# Designing a nanobody against a bacterial UPF0033 domain-containing protein

The target is a UPF0033 domain-containing protein from bacteria.

Target sequence: MAKTQDTAALSIRQVKAFLDITDVTCPLTFVKAQAALEELEAGQVLEIRLSEGEPIQNVPHSLKDEGHKILEASLNKDGTFTLFVAKNGL

Starting nanobody, with residues numbered sequentially along the chain: EVQLVESGGGLVQPGGSLRLSCAASDYTIGRANMGWYRQAPGKGREFVAAISIIGDINYADSVKGRFTISRDNSKNTVYLQMNSLRAEDTAVYYCAASLRLTGPFEYWGQGTQVTVSS

Modelled complex:
């Protein structure tokens, strides 16, 4: 099979898991994000969808405090946020 | 349509203070990466301060300790409090926004003039 057509997508977007926590409130948001990251290997990426307000203000910083790396954050058109987090594995 | 409107510029003496405001017309843009740049006559546009989509704040070395960026999501507005102003702070100040943490700033206001002179 032609692996070359998937190579750019893999090198740019190697997301191993997706978590939508727009339906929960803190501290459950961070707890769920941590649980999802525990399922990954070091360096693997979790995509998280977050609500505005306390979640986007607190979850990224709490994950950084745990040693994970925020690769990207973006504002979605519906007012939610998308976060890409690499699991700690410096 | 996204619009950024700066206000609060003016003439001030050295050592004085001004507060710039940047009102975003789009509710979601006001919560994105927001920043301030400035351009003095004959110079390129220079980074001043930014508040990121995740709340991190960064300043240019030349303004650290004197300028403070803040955001009021209820008013969809970003502020730049400028204290201890100097003649070299004279410039047109531009508000900028980006929907992504790492992306380039895509939305720009038309600027507000700040003049520091005795």
């Amino acid at each position: 099979m032609a692996k070359t057509q998937d190579t750019a997508a893999l090198s740019i977007r190697q997301v191993k898991a997706f978590l939508d926590i727009t339906d929960v409130t803190c501290p459950l948001t961070f707890v769920k994000a941590q649980a999802a990251l525990e399922e990954l290997e070091a360096g693997q990426v979790l995509e998280i969808r977050l609500s505005e307000g306390e979640p986007i203000q607190n979850v990224p910083h709490s994950l950084k405090d745990e040693g994970h790396k925020i690769l990207e954050a973006s504002l979605n058109k519906d007012g939610t946020f998308t976060l890409f987090v690499a699991k700690n594995g410096l | 349509e996204v619009q950024l409107v700066e206000s609060g510029g003016g003439l001030v003496q050295p050592g004085g203070s001004l507060r710039l405001s940047c009102a975003a017309s789009d509710y979601t843009i006001g919560r994105a990466n927001m920043g301030w740049y400035r351009q003095a006559p004959g110079k390129g546009r220079e980074f001043v301060a930014a508040i990121s989509i995740i709340g991190d704040i960064n300043y240019a070395d030349s303004v650290k300790g004197r300028f403070t960026i803040s955001r009021d999501n209820s008013k969809n507005t970003v502020y730049l409090q400028m204290n201890s102003l100097r003649a070299e702070d004279t410039a047109v100040y531009y508000c900028a926004a980006s929907l992504r943490l790492t992306g380039p700033f895509e939305y720009w206001g038309q600027g507000t003039q700040v003049t520091v002179s005795s």

Every structure and every effect described here is computed, resting on a structure prediction model's score for the interface, and none was measured.

## Trial 1: Y27V/R31N/A32R

All three replacements fell in the nanobody's CDR1. In the starting design, Y27 hydrogen-bonded to the target's E52 and packed against it, and R31 formed a salt bridge with the same glutamate. A32 made only slight contact with the target's L75.

The Y27V/R31N/A32R variant was thought to leave this binder much less able to bind the target, so the starting design remained the incumbent. The model did not settle on a trustworthy placement for the variant, so its new contacts cannot be read. A likely reason is that valine and asparagine cannot replace the hydrogen bond and positive charge offered to E52, though A32R may have contributed.

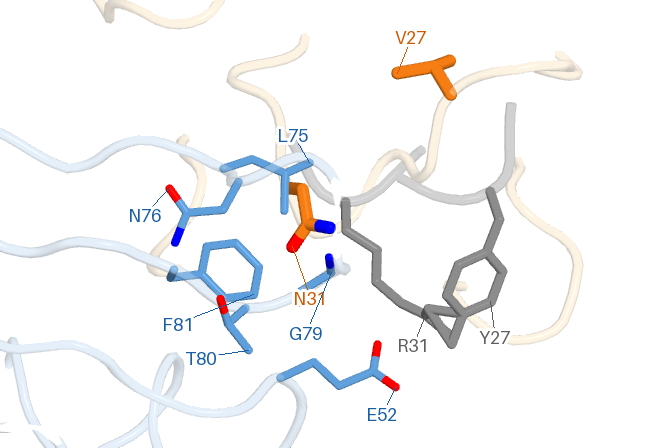
Close-up of Y27V and R31N, with the old side chains in gray, the new ones in orange and the target's E52, L75, N76, G79, T80 and F81 in blue; the variant is laid onto the earlier design's pose. Only one of the repeated predictions is pictured each time, with dashes for its possible hydrogen bonds; some don't hold up in repeat predictions, and the text doesn't count them.

## Trial 2: Y27F/D56Q/L99A

This trial changed one residue in each CDR. Y27 again started with its hydrogen bond and packing to the target's E52. D56, in CDR2, hydrogen-bonded to the target's H61 and formed a salt bridge with its K64. L99, in CDR3, packed on the target's L75 and paired with it backbone to backbone.

Versus the incumbent, the Y27F/D56Q/L99A variant was probably much the weaker binder, and it was not carried forward. Its predicted pose was too uncertain to show what the new side chains touched. Glutamine is polar but uncharged, so losing the salt bridge to K64 may have hurt; the other two replacements could matter as much.

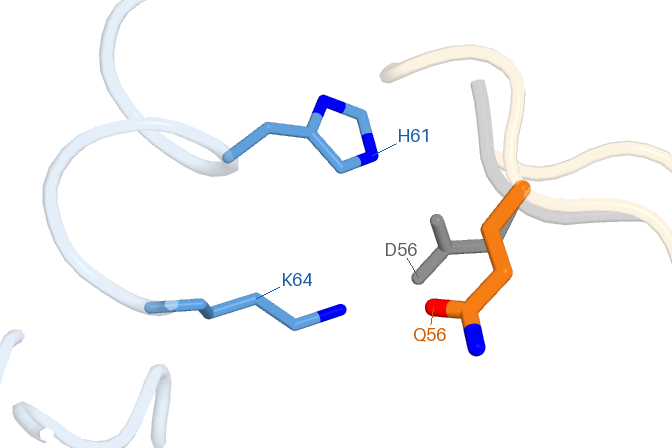
Close-up of D56Q with the target's H61 and K64, the variant laid onto the earlier design's pose.

## Trial 3: I54T/L101I

I54 sits in CDR2, where it packed on the target's P60. L101 sits in CDR3. Its side chain packed on the target's E72 and A73, while its backbone hydrogen-bonded to E72 and to the backbone of A73.

Should I54T/L101I be adopted, the prediction was that the target would be held far more weakly. The incumbent stayed. No reliable arrangement emerged for either new residue. Threonine is smaller and more polar than isoleucine, which may suit a proline surface less well, but the pair was tested together and the blame cannot be divided.

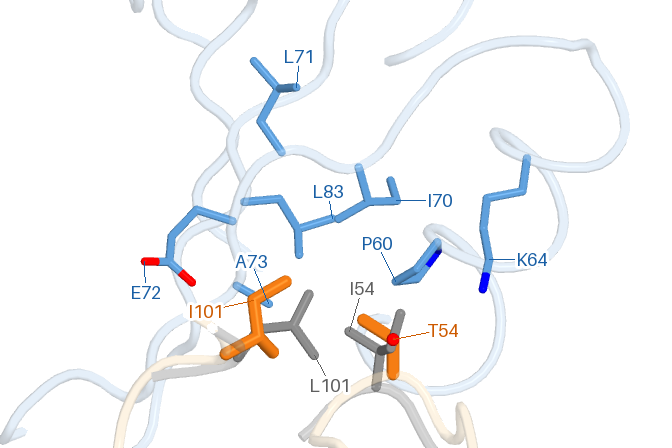
Close-up of I54T and L101I with the target's P60, K64, I70, L71, E72, A73 and L83.

## Trial 4: R31E/D56S/L99Q

Here R31 gave up its salt bridge with the target's E52 for a glutamate. D56, which bridged to the target's K64 and hydrogen-bonded to H61, became serine. L99, which packed on the target's L75 and shared a backbone pairing with it, became glutamine.

Of the two, the incumbent and the R31E/D56S/L99Q variant, the better predicted binder of the target was the incumbent, by a wide margin. The variant's placement was again too doubtful for contacts to be assigned. The clearest suspect is R31E, which would set one negative charge near another at E52, but this trial does not isolate it.

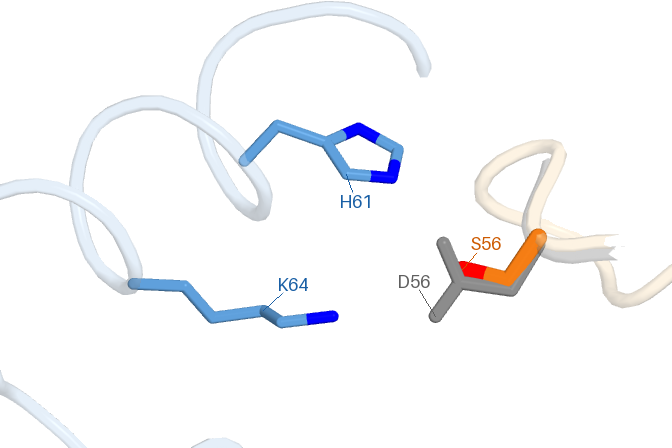
Close-up of D56S with the target's H61 and K64, the variant laid onto the earlier design's pose.

## Trial 5: Y27T/D56P/L99F

The same three loops were altered with different residues. Y27 had its hydrogen bond and packing to the target's E52, D56 its salt bridge to K64 and hydrogen bond to H61, and L99 its packing and backbone pairing with L75.

The Y27T/D56P/L99F variant was thought to leave this binder much less able to bind the target, and the incumbent was kept. The prediction gave no dependable view of the new contacts. Proline carries no charge to offer K64, which may be part of the explanation. L99F kept a greasy side chain at that position, yet its own effect is hidden by the other two changes.

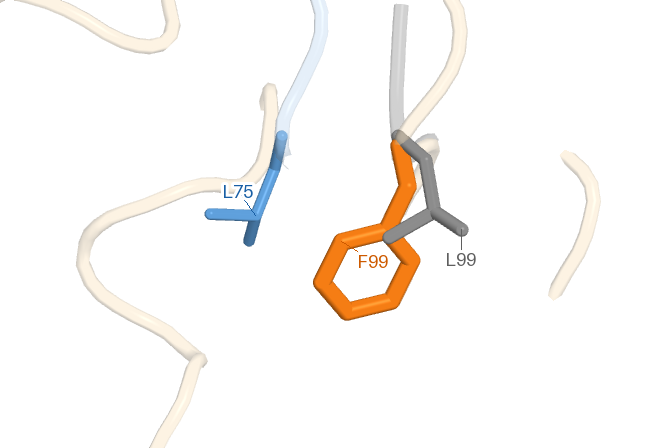
Close-up of L99F with the target's L75, the variant laid onto the earlier design's pose.

## Trial 6: L101M/E106Q

Both replacements were in CDR3. L101 packed on the target's E72 and A73, with backbone hydrogen bonds to both residues. E106 had no lasting contact with the target.

Versus the incumbent, the L101M/E106Q variant was probably the stronger binder, and it became the new incumbent. M101 kept the backbone hydrogen bonds and the packing on E72 and A73, and added packing on the target's I70. I54 also came to pack on I70, while I53 lost its packing on L75 and D56 its hydrogen bond to H61. Methionine's long, flexible, nonpolar side chain may suit I70; Q106 still touched nothing steadily, though its share of the gain was not tested.

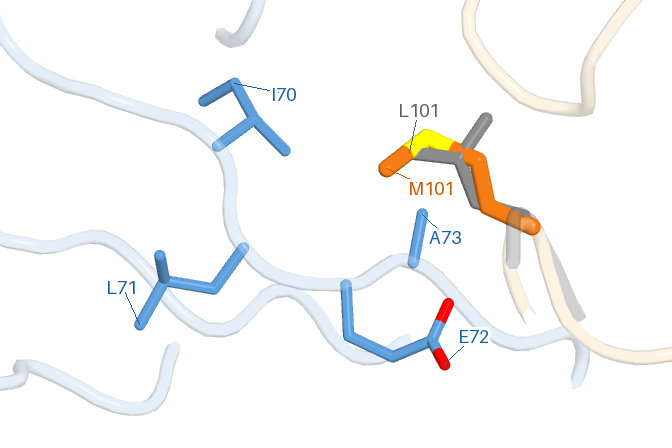
Close-up of L101M with the target's I70, L71, E72 and A73.

## Trial 7: Y27R/I29P/N33T

Three CDR1 residues changed together. Y27 was the residue that hydrogen-bonded to and packed on the target's E52. I29 made only marginal contact with the target's L75, and N33 had no steady contact with the target.

Should Y27R/I29P/N33T be adopted, the prediction was that the target would be held more tightly. The variant therefore became the incumbent. R27 showed no steady contact of its own, P29 still only grazed L75, and T33 remained clear of the target. Elsewhere, R31 gained packing on the target's I56. These contacts do not explain the improvement, and the trial cannot say which replacement produced it.

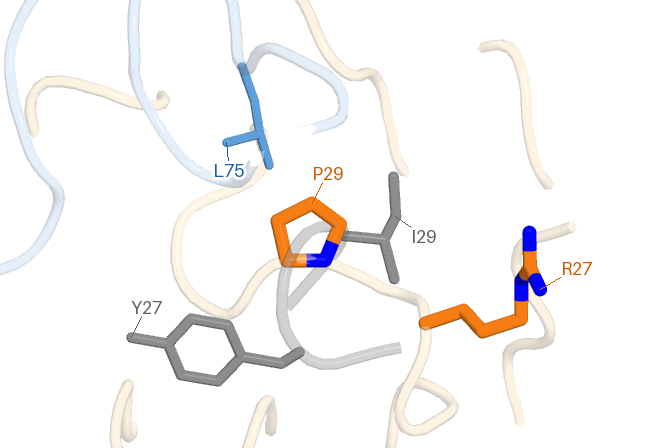
Close-up of Y27R and I29P with the target's L75, the old binder laid onto the new pose.

## Trial 8: T33N

This single replacement returned CDR1 position 33 to the asparagine of the starting design, leaving R27 and P29 in place. T33 had no steady contact with the target.

Of the two, the incumbent and the T33N variant, the better predicted binder of the target was the variant, and it took over as the incumbent. N33 did not touch the target steadily either. Instead, R27 and R31 both appeared in salt bridges with the target's E52, and R31 packed on L75 in place of I56. The benefit therefore seems indirect, though how position 33 influences its neighbors is not clear from the contacts.

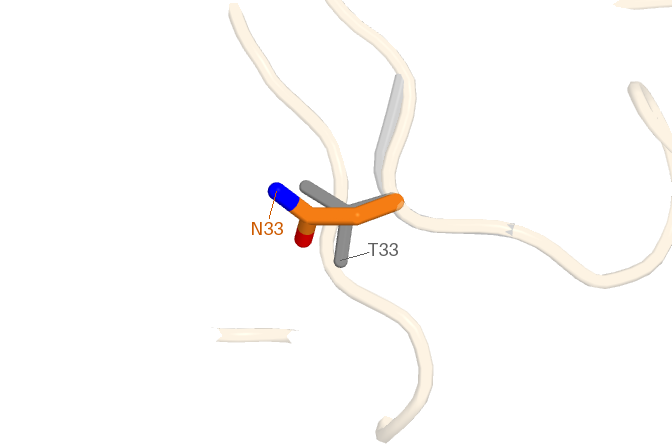
Close-up of T33N, with no target residue close enough to be drawn.

## Trial 9: R31N

In the incumbent, R31 of CDR1 formed a salt bridge with the target's E52 and packed on its L75 and F81. This trial replaced it alone.

The R31N variant was thought to leave this binder less able to bind the target, so arginine was retained. N31 still packed on F81, but its contact with L75 and the salt bridge were gone. The pose shifted, and R27 lost its own salt bridge with E52. Asparagine is shorter and uncharged, so it probably could not hold this acidic site as arginine did.

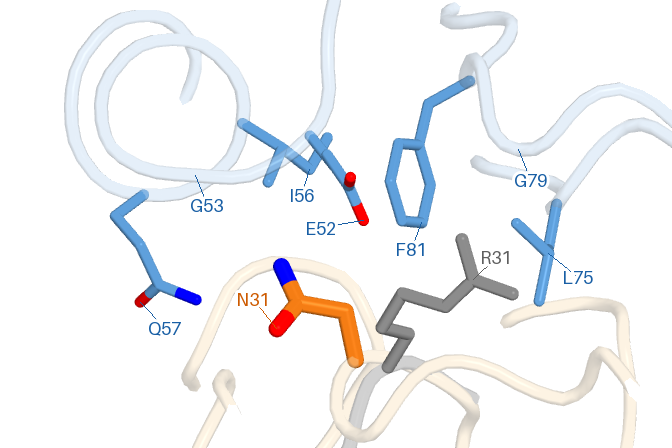
Close-up of R31N with the target's E52, G53, I56, Q57, L75, G79 and F81.

## Trial 10: R27I/I53L

R27, in CDR1, formed a salt bridge with the target's E52. I53, in CDR2, packed on the target's I56, A73, S74 and F81.

Versus the incumbent, the R27I/I53L variant was probably much the weaker binder, and neither replacement was kept. I27 had no steady target contact, whereas L53 packed on the same residues as the isoleucine before it. The visible loss was thus the charge at position 27, which isoleucine cannot supply. That makes R27I the likelier culprit, but a subtler cost from I53L cannot be excluded.

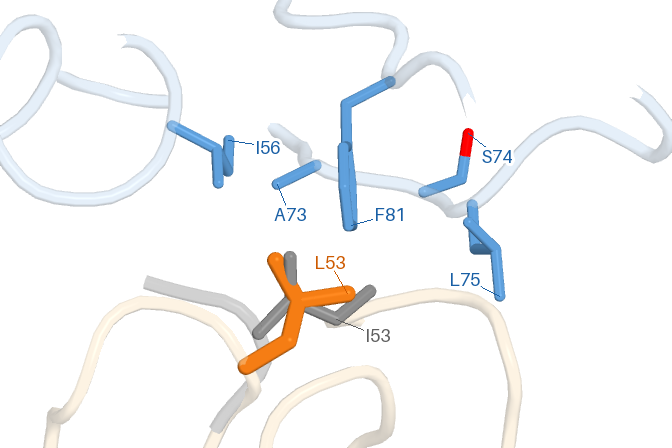
Close-up of I53L with the target's I56, A73, S74, L75 and F81.

## Trial 11: R31D

Position 31 was changed alone again, this time to an acid. The incumbent's R31 bridged to the target's E52 and packed on L75 and F81.

Should R31D be adopted, the prediction was that the target would be held far more weakly. The incumbent stayed in place. D31 kept only the packing on F81, the pose moved, and R27 again lost its salt bridge with E52. The likely reason is charge: aspartate and E52 are both negative and should repel each other.

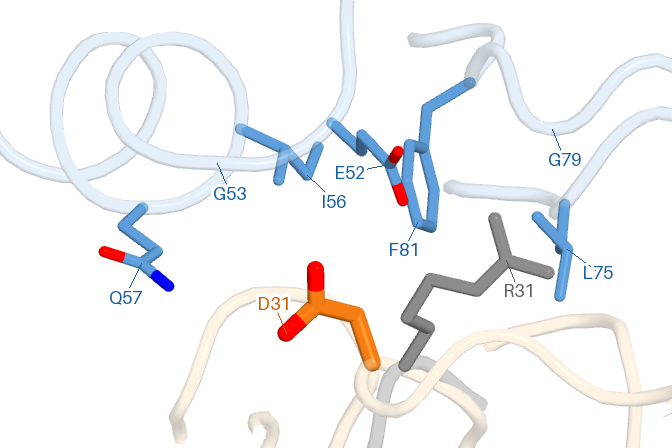
Close-up of R31D with the target's E52, G53, I56, Q57, L75, G79 and F81.

## Trial 12: R27S/D56W/R100N

This trial removed a charged residue from each CDR. R27 formed a salt bridge with the target's E52, D56 with its K64, and R100, in CDR3, with its E72.

Of the two, the incumbent and the R27S/D56W/R100N variant, the better predicted binder of the target was the incumbent, by a large margin. The variant had no pose firm enough to interpret. All three new side chains are uncharged, so the loss of charge pairing is a reasonable explanation, but the trial does not show which pair mattered most.

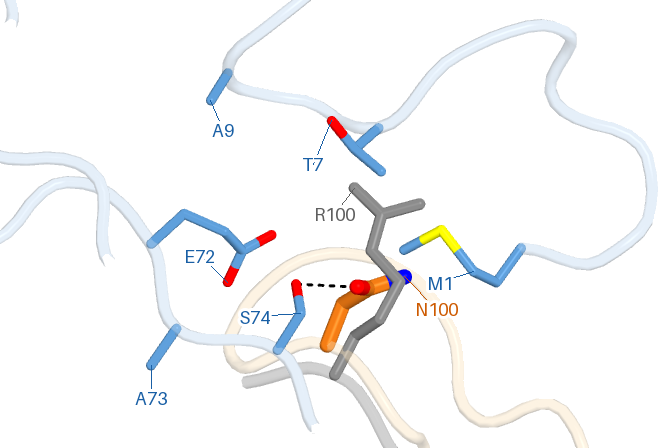
Close-up of R100N with the target's M1, T7, A9, E72, A73 and S74.

## Trial 13: R31G/D56K

R31 contributed its salt bridge with the target's E52 and its packing on L75 and F81. D56, in CDR2, contributed a salt bridge with the target's K64.

The R31G/D56K variant was thought to leave this binder much less able to bind the target, and it was set aside. The modelled placement was too unsure to reveal new contacts. Glycine has no side chain to reach E52, and lysine would bring a positive charge toward the already positive K64. Either change could be costly, and they were not separated.

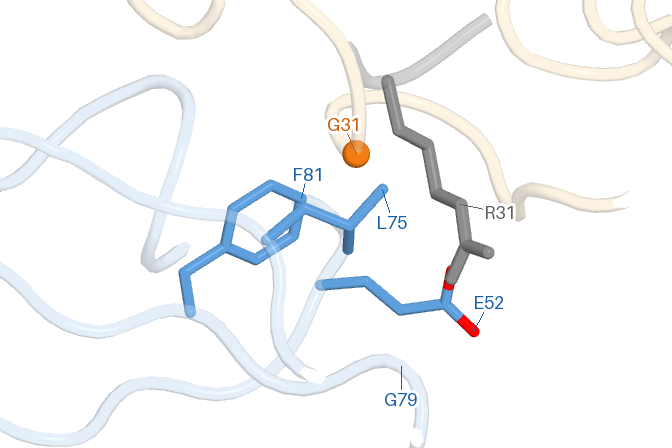
Close-up of R31G with the target's E52, L75, G79 and F81, the variant laid onto the earlier design's pose.

## Trial 14: M101I

M101, in CDR3, packed on the target's I70, E72 and A73, and its backbone hydrogen-bonded to E72 and to the backbone of A73. Isoleucine replaced it with nothing else altered.

Versus the incumbent, the M101I variant was probably the weaker binder, so methionine stayed. I101 preserved both backbone hydrogen bonds and the packing on E72 and A73, but no longer packed on I70. R100 gained packing on the target's S74, which evidently did not compensate. Isoleucine is also nonpolar, so the difference probably lies in its shorter, branched shape.

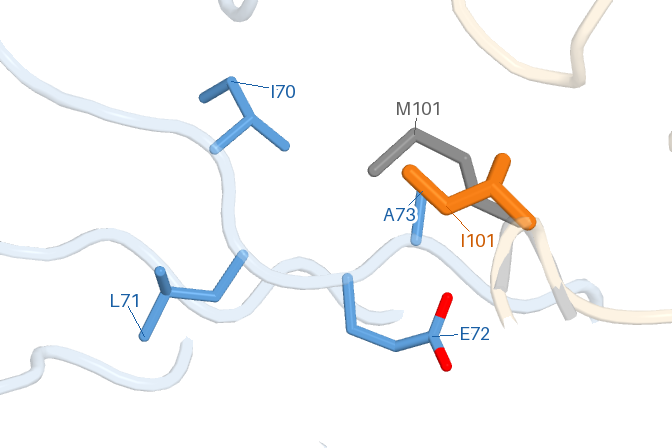
Close-up of M101I with the target's I70, L71, E72 and A73.

## Trial 15: R27W/R31N

Both replacements were in CDR1. R27 and R31 each formed a salt bridge with the target's E52, and R31 also packed on L75 and F81.

Should R27W/R31N be adopted, the prediction was that the target would be held far more weakly, and the incumbent was kept. Neither new side chain could be placed with confidence. Tryptophan is large and aromatic but carries no charge, and asparagine carries none either, so E52 probably lost both of its positive partners.

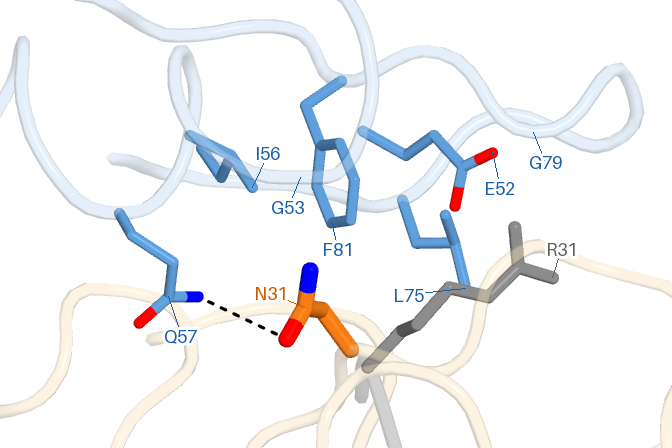
Close-up of R31N with the target's E52, G53, I56, Q57, L75, G79 and F81.

## Trial 16: D56S/M101V

D56, in CDR2, held its salt bridge with the target's K64. M101, in CDR3, packed on the target's I70, E72 and A73 and made its backbone hydrogen bonds to E72 and A73.

Of the two, the incumbent and the D56S/M101V variant, the better predicted binder of the target was clearly the incumbent, with a large gap between them. The variant's contacts could not be read with any assurance. Serine lacks the charge to pair with K64, and valine is shorter than methionine; either loss, or both, may be responsible.

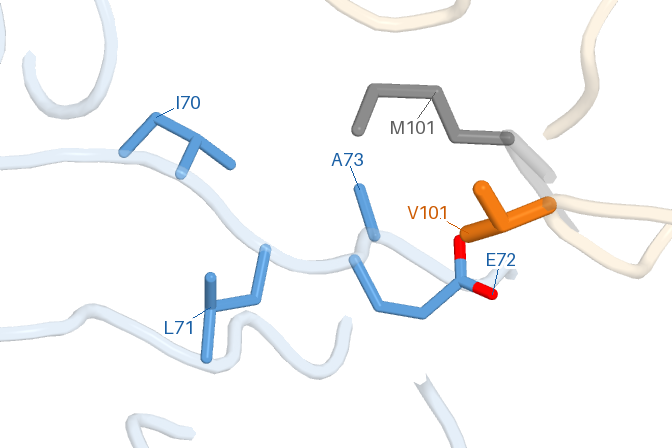
Close-up of M101V with the target's I70, L71, E72 and A73, the variant laid onto the earlier design's pose.

## Trial 17: R100F/M101P

Two neighbors in CDR3 changed. R100 formed a salt bridge with the target's E72. M101 packed on I70, E72 and A73 and used its backbone to hydrogen-bond to E72 and A73.

The R100F/M101P variant was thought to leave this binder much less able to bind the target, and it was not carried forward. No credible new interface was predicted. Proline has no backbone N–H to offer a hydrogen bond, which may have disturbed the pairing at 101, but R100F also removed a charge, so the cause remains shared.

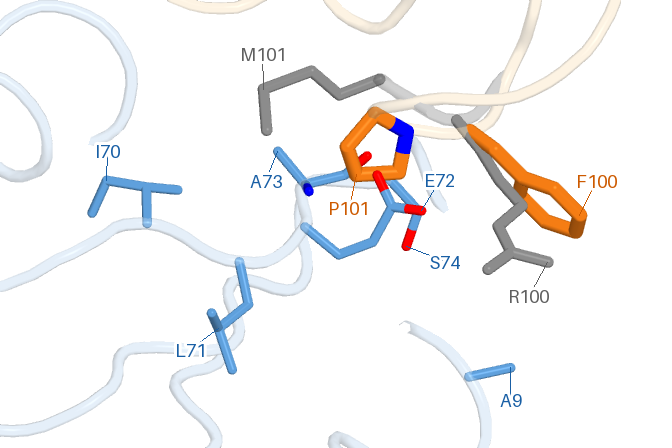
Close-up of R100F and M101P with the target's A9, I70, L71, E72, A73 and S74, the variant laid onto the earlier design's pose.

## Trial 18: R27Y

This replacement put the starting design's tyrosine back at position 27 of CDR1, now alongside P29 and M101. R27 formed a salt bridge with the target's E52.

Versus the incumbent, the R27Y variant was probably the weaker binder, and arginine was retained. Y27 made no steady contact with the target, so it did not recover the contacts with E52 that it had in the starting design. Tyrosine has no positive charge to pair with E52, which probably accounts for the loss.

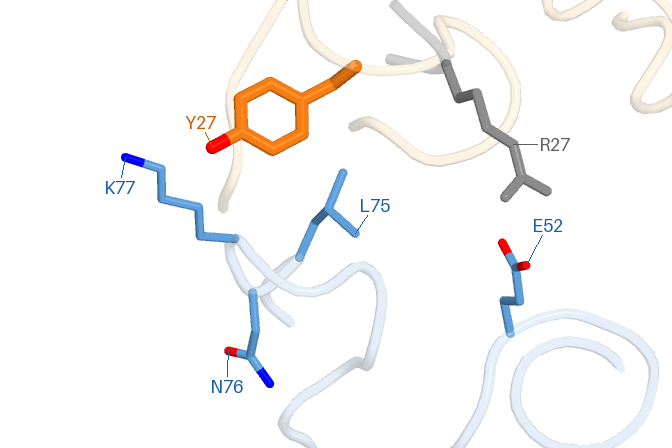
Close-up of R27Y with the target's E52, L75, N76 and K77.

## Trial 19: R31Q

R31 was replaced alone once more. It bridged to the target's E52 and packed on L75 and F81.

Should R31Q be adopted, the prediction was that the target would be held more weakly, so the incumbent stood. Q31 packed on the target's I56 and F81, but the pose shifted and the salt bridges from both position 31 and R27 to E52 disappeared. Glutamine is longer than asparagine yet still uncharged, which suggests that size alone does not meet the need here.

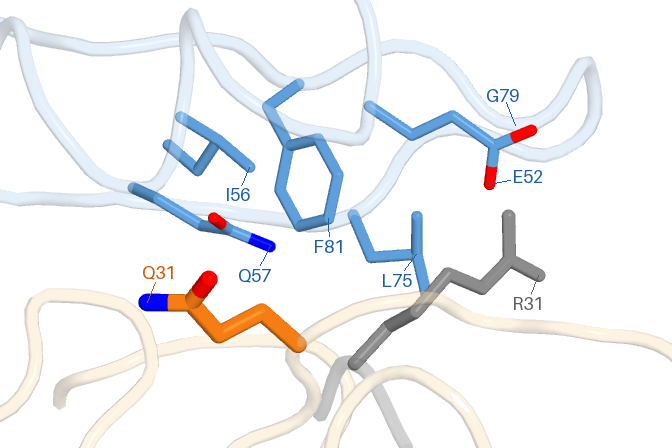
Close-up of R31Q with the target's E52, I56, Q57, L75, G79 and F81.

## The final design

The overall best was the incumbent set in trial 8. It differs from the starting design by Y27R, I29P, L101M and E106Q, and is predicted to bind far more strongly. Its modelled interface carries moderate confidence.

Final nanobody: EVQLVESGGGLVQPGGSLRLSCAASDRTPGRANMGWYRQAPGKGREFVAAISIIGDINYADSVKGRFTISRDNSKNTVYLQMNSLRAEDTAVYYCAASLRMTGPFQYWGQGTQVTVSS

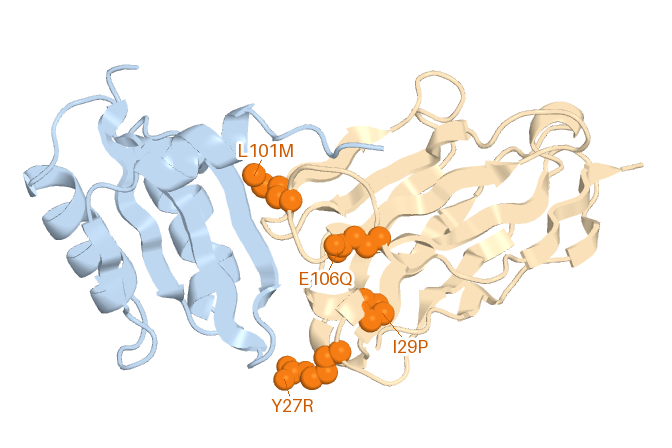
The whole final complex, with the target in pale blue, the binder in pale orange and the side chains that differ from the start shown as orange spheres.

## What this target wants from a binder

The predictions favor positive charge from CDR1 toward the target's E52. At position 31, asparagine, aspartate and glutamine each did worse than arginine when tested alone, with the acid much the worst. At position 27, arginine beat tyrosine in the final context. Uncharged residues at either position, and above all acids at 31, are best avoided.

In CDR3, position 101 favors a long, flexible, nonpolar side chain that packs on the target's I70, E72 and A73. Methionine beat isoleucine directly; valine and proline failed only in company. The backbone hydrogen bonds here and at L99 and T102 look worth preserving. R100 faces E72 and is probably best kept positive, though it was never changed alone.

In CDR2, D56 suits the positive K64, and every variant that lost it was predicted to be much weaker, always with other changes present. I53 and I54 supply nonpolar packing, on I56, A73, S74 and F81 and on P60 and I70 respectively. Keeping them is sensible, but their individual value is unproven, as are the separate contributions of I29P and E106Q. Finally, N33 is a reminder that a residue without steady target contact can still matter: asparagine was favored over threonine there.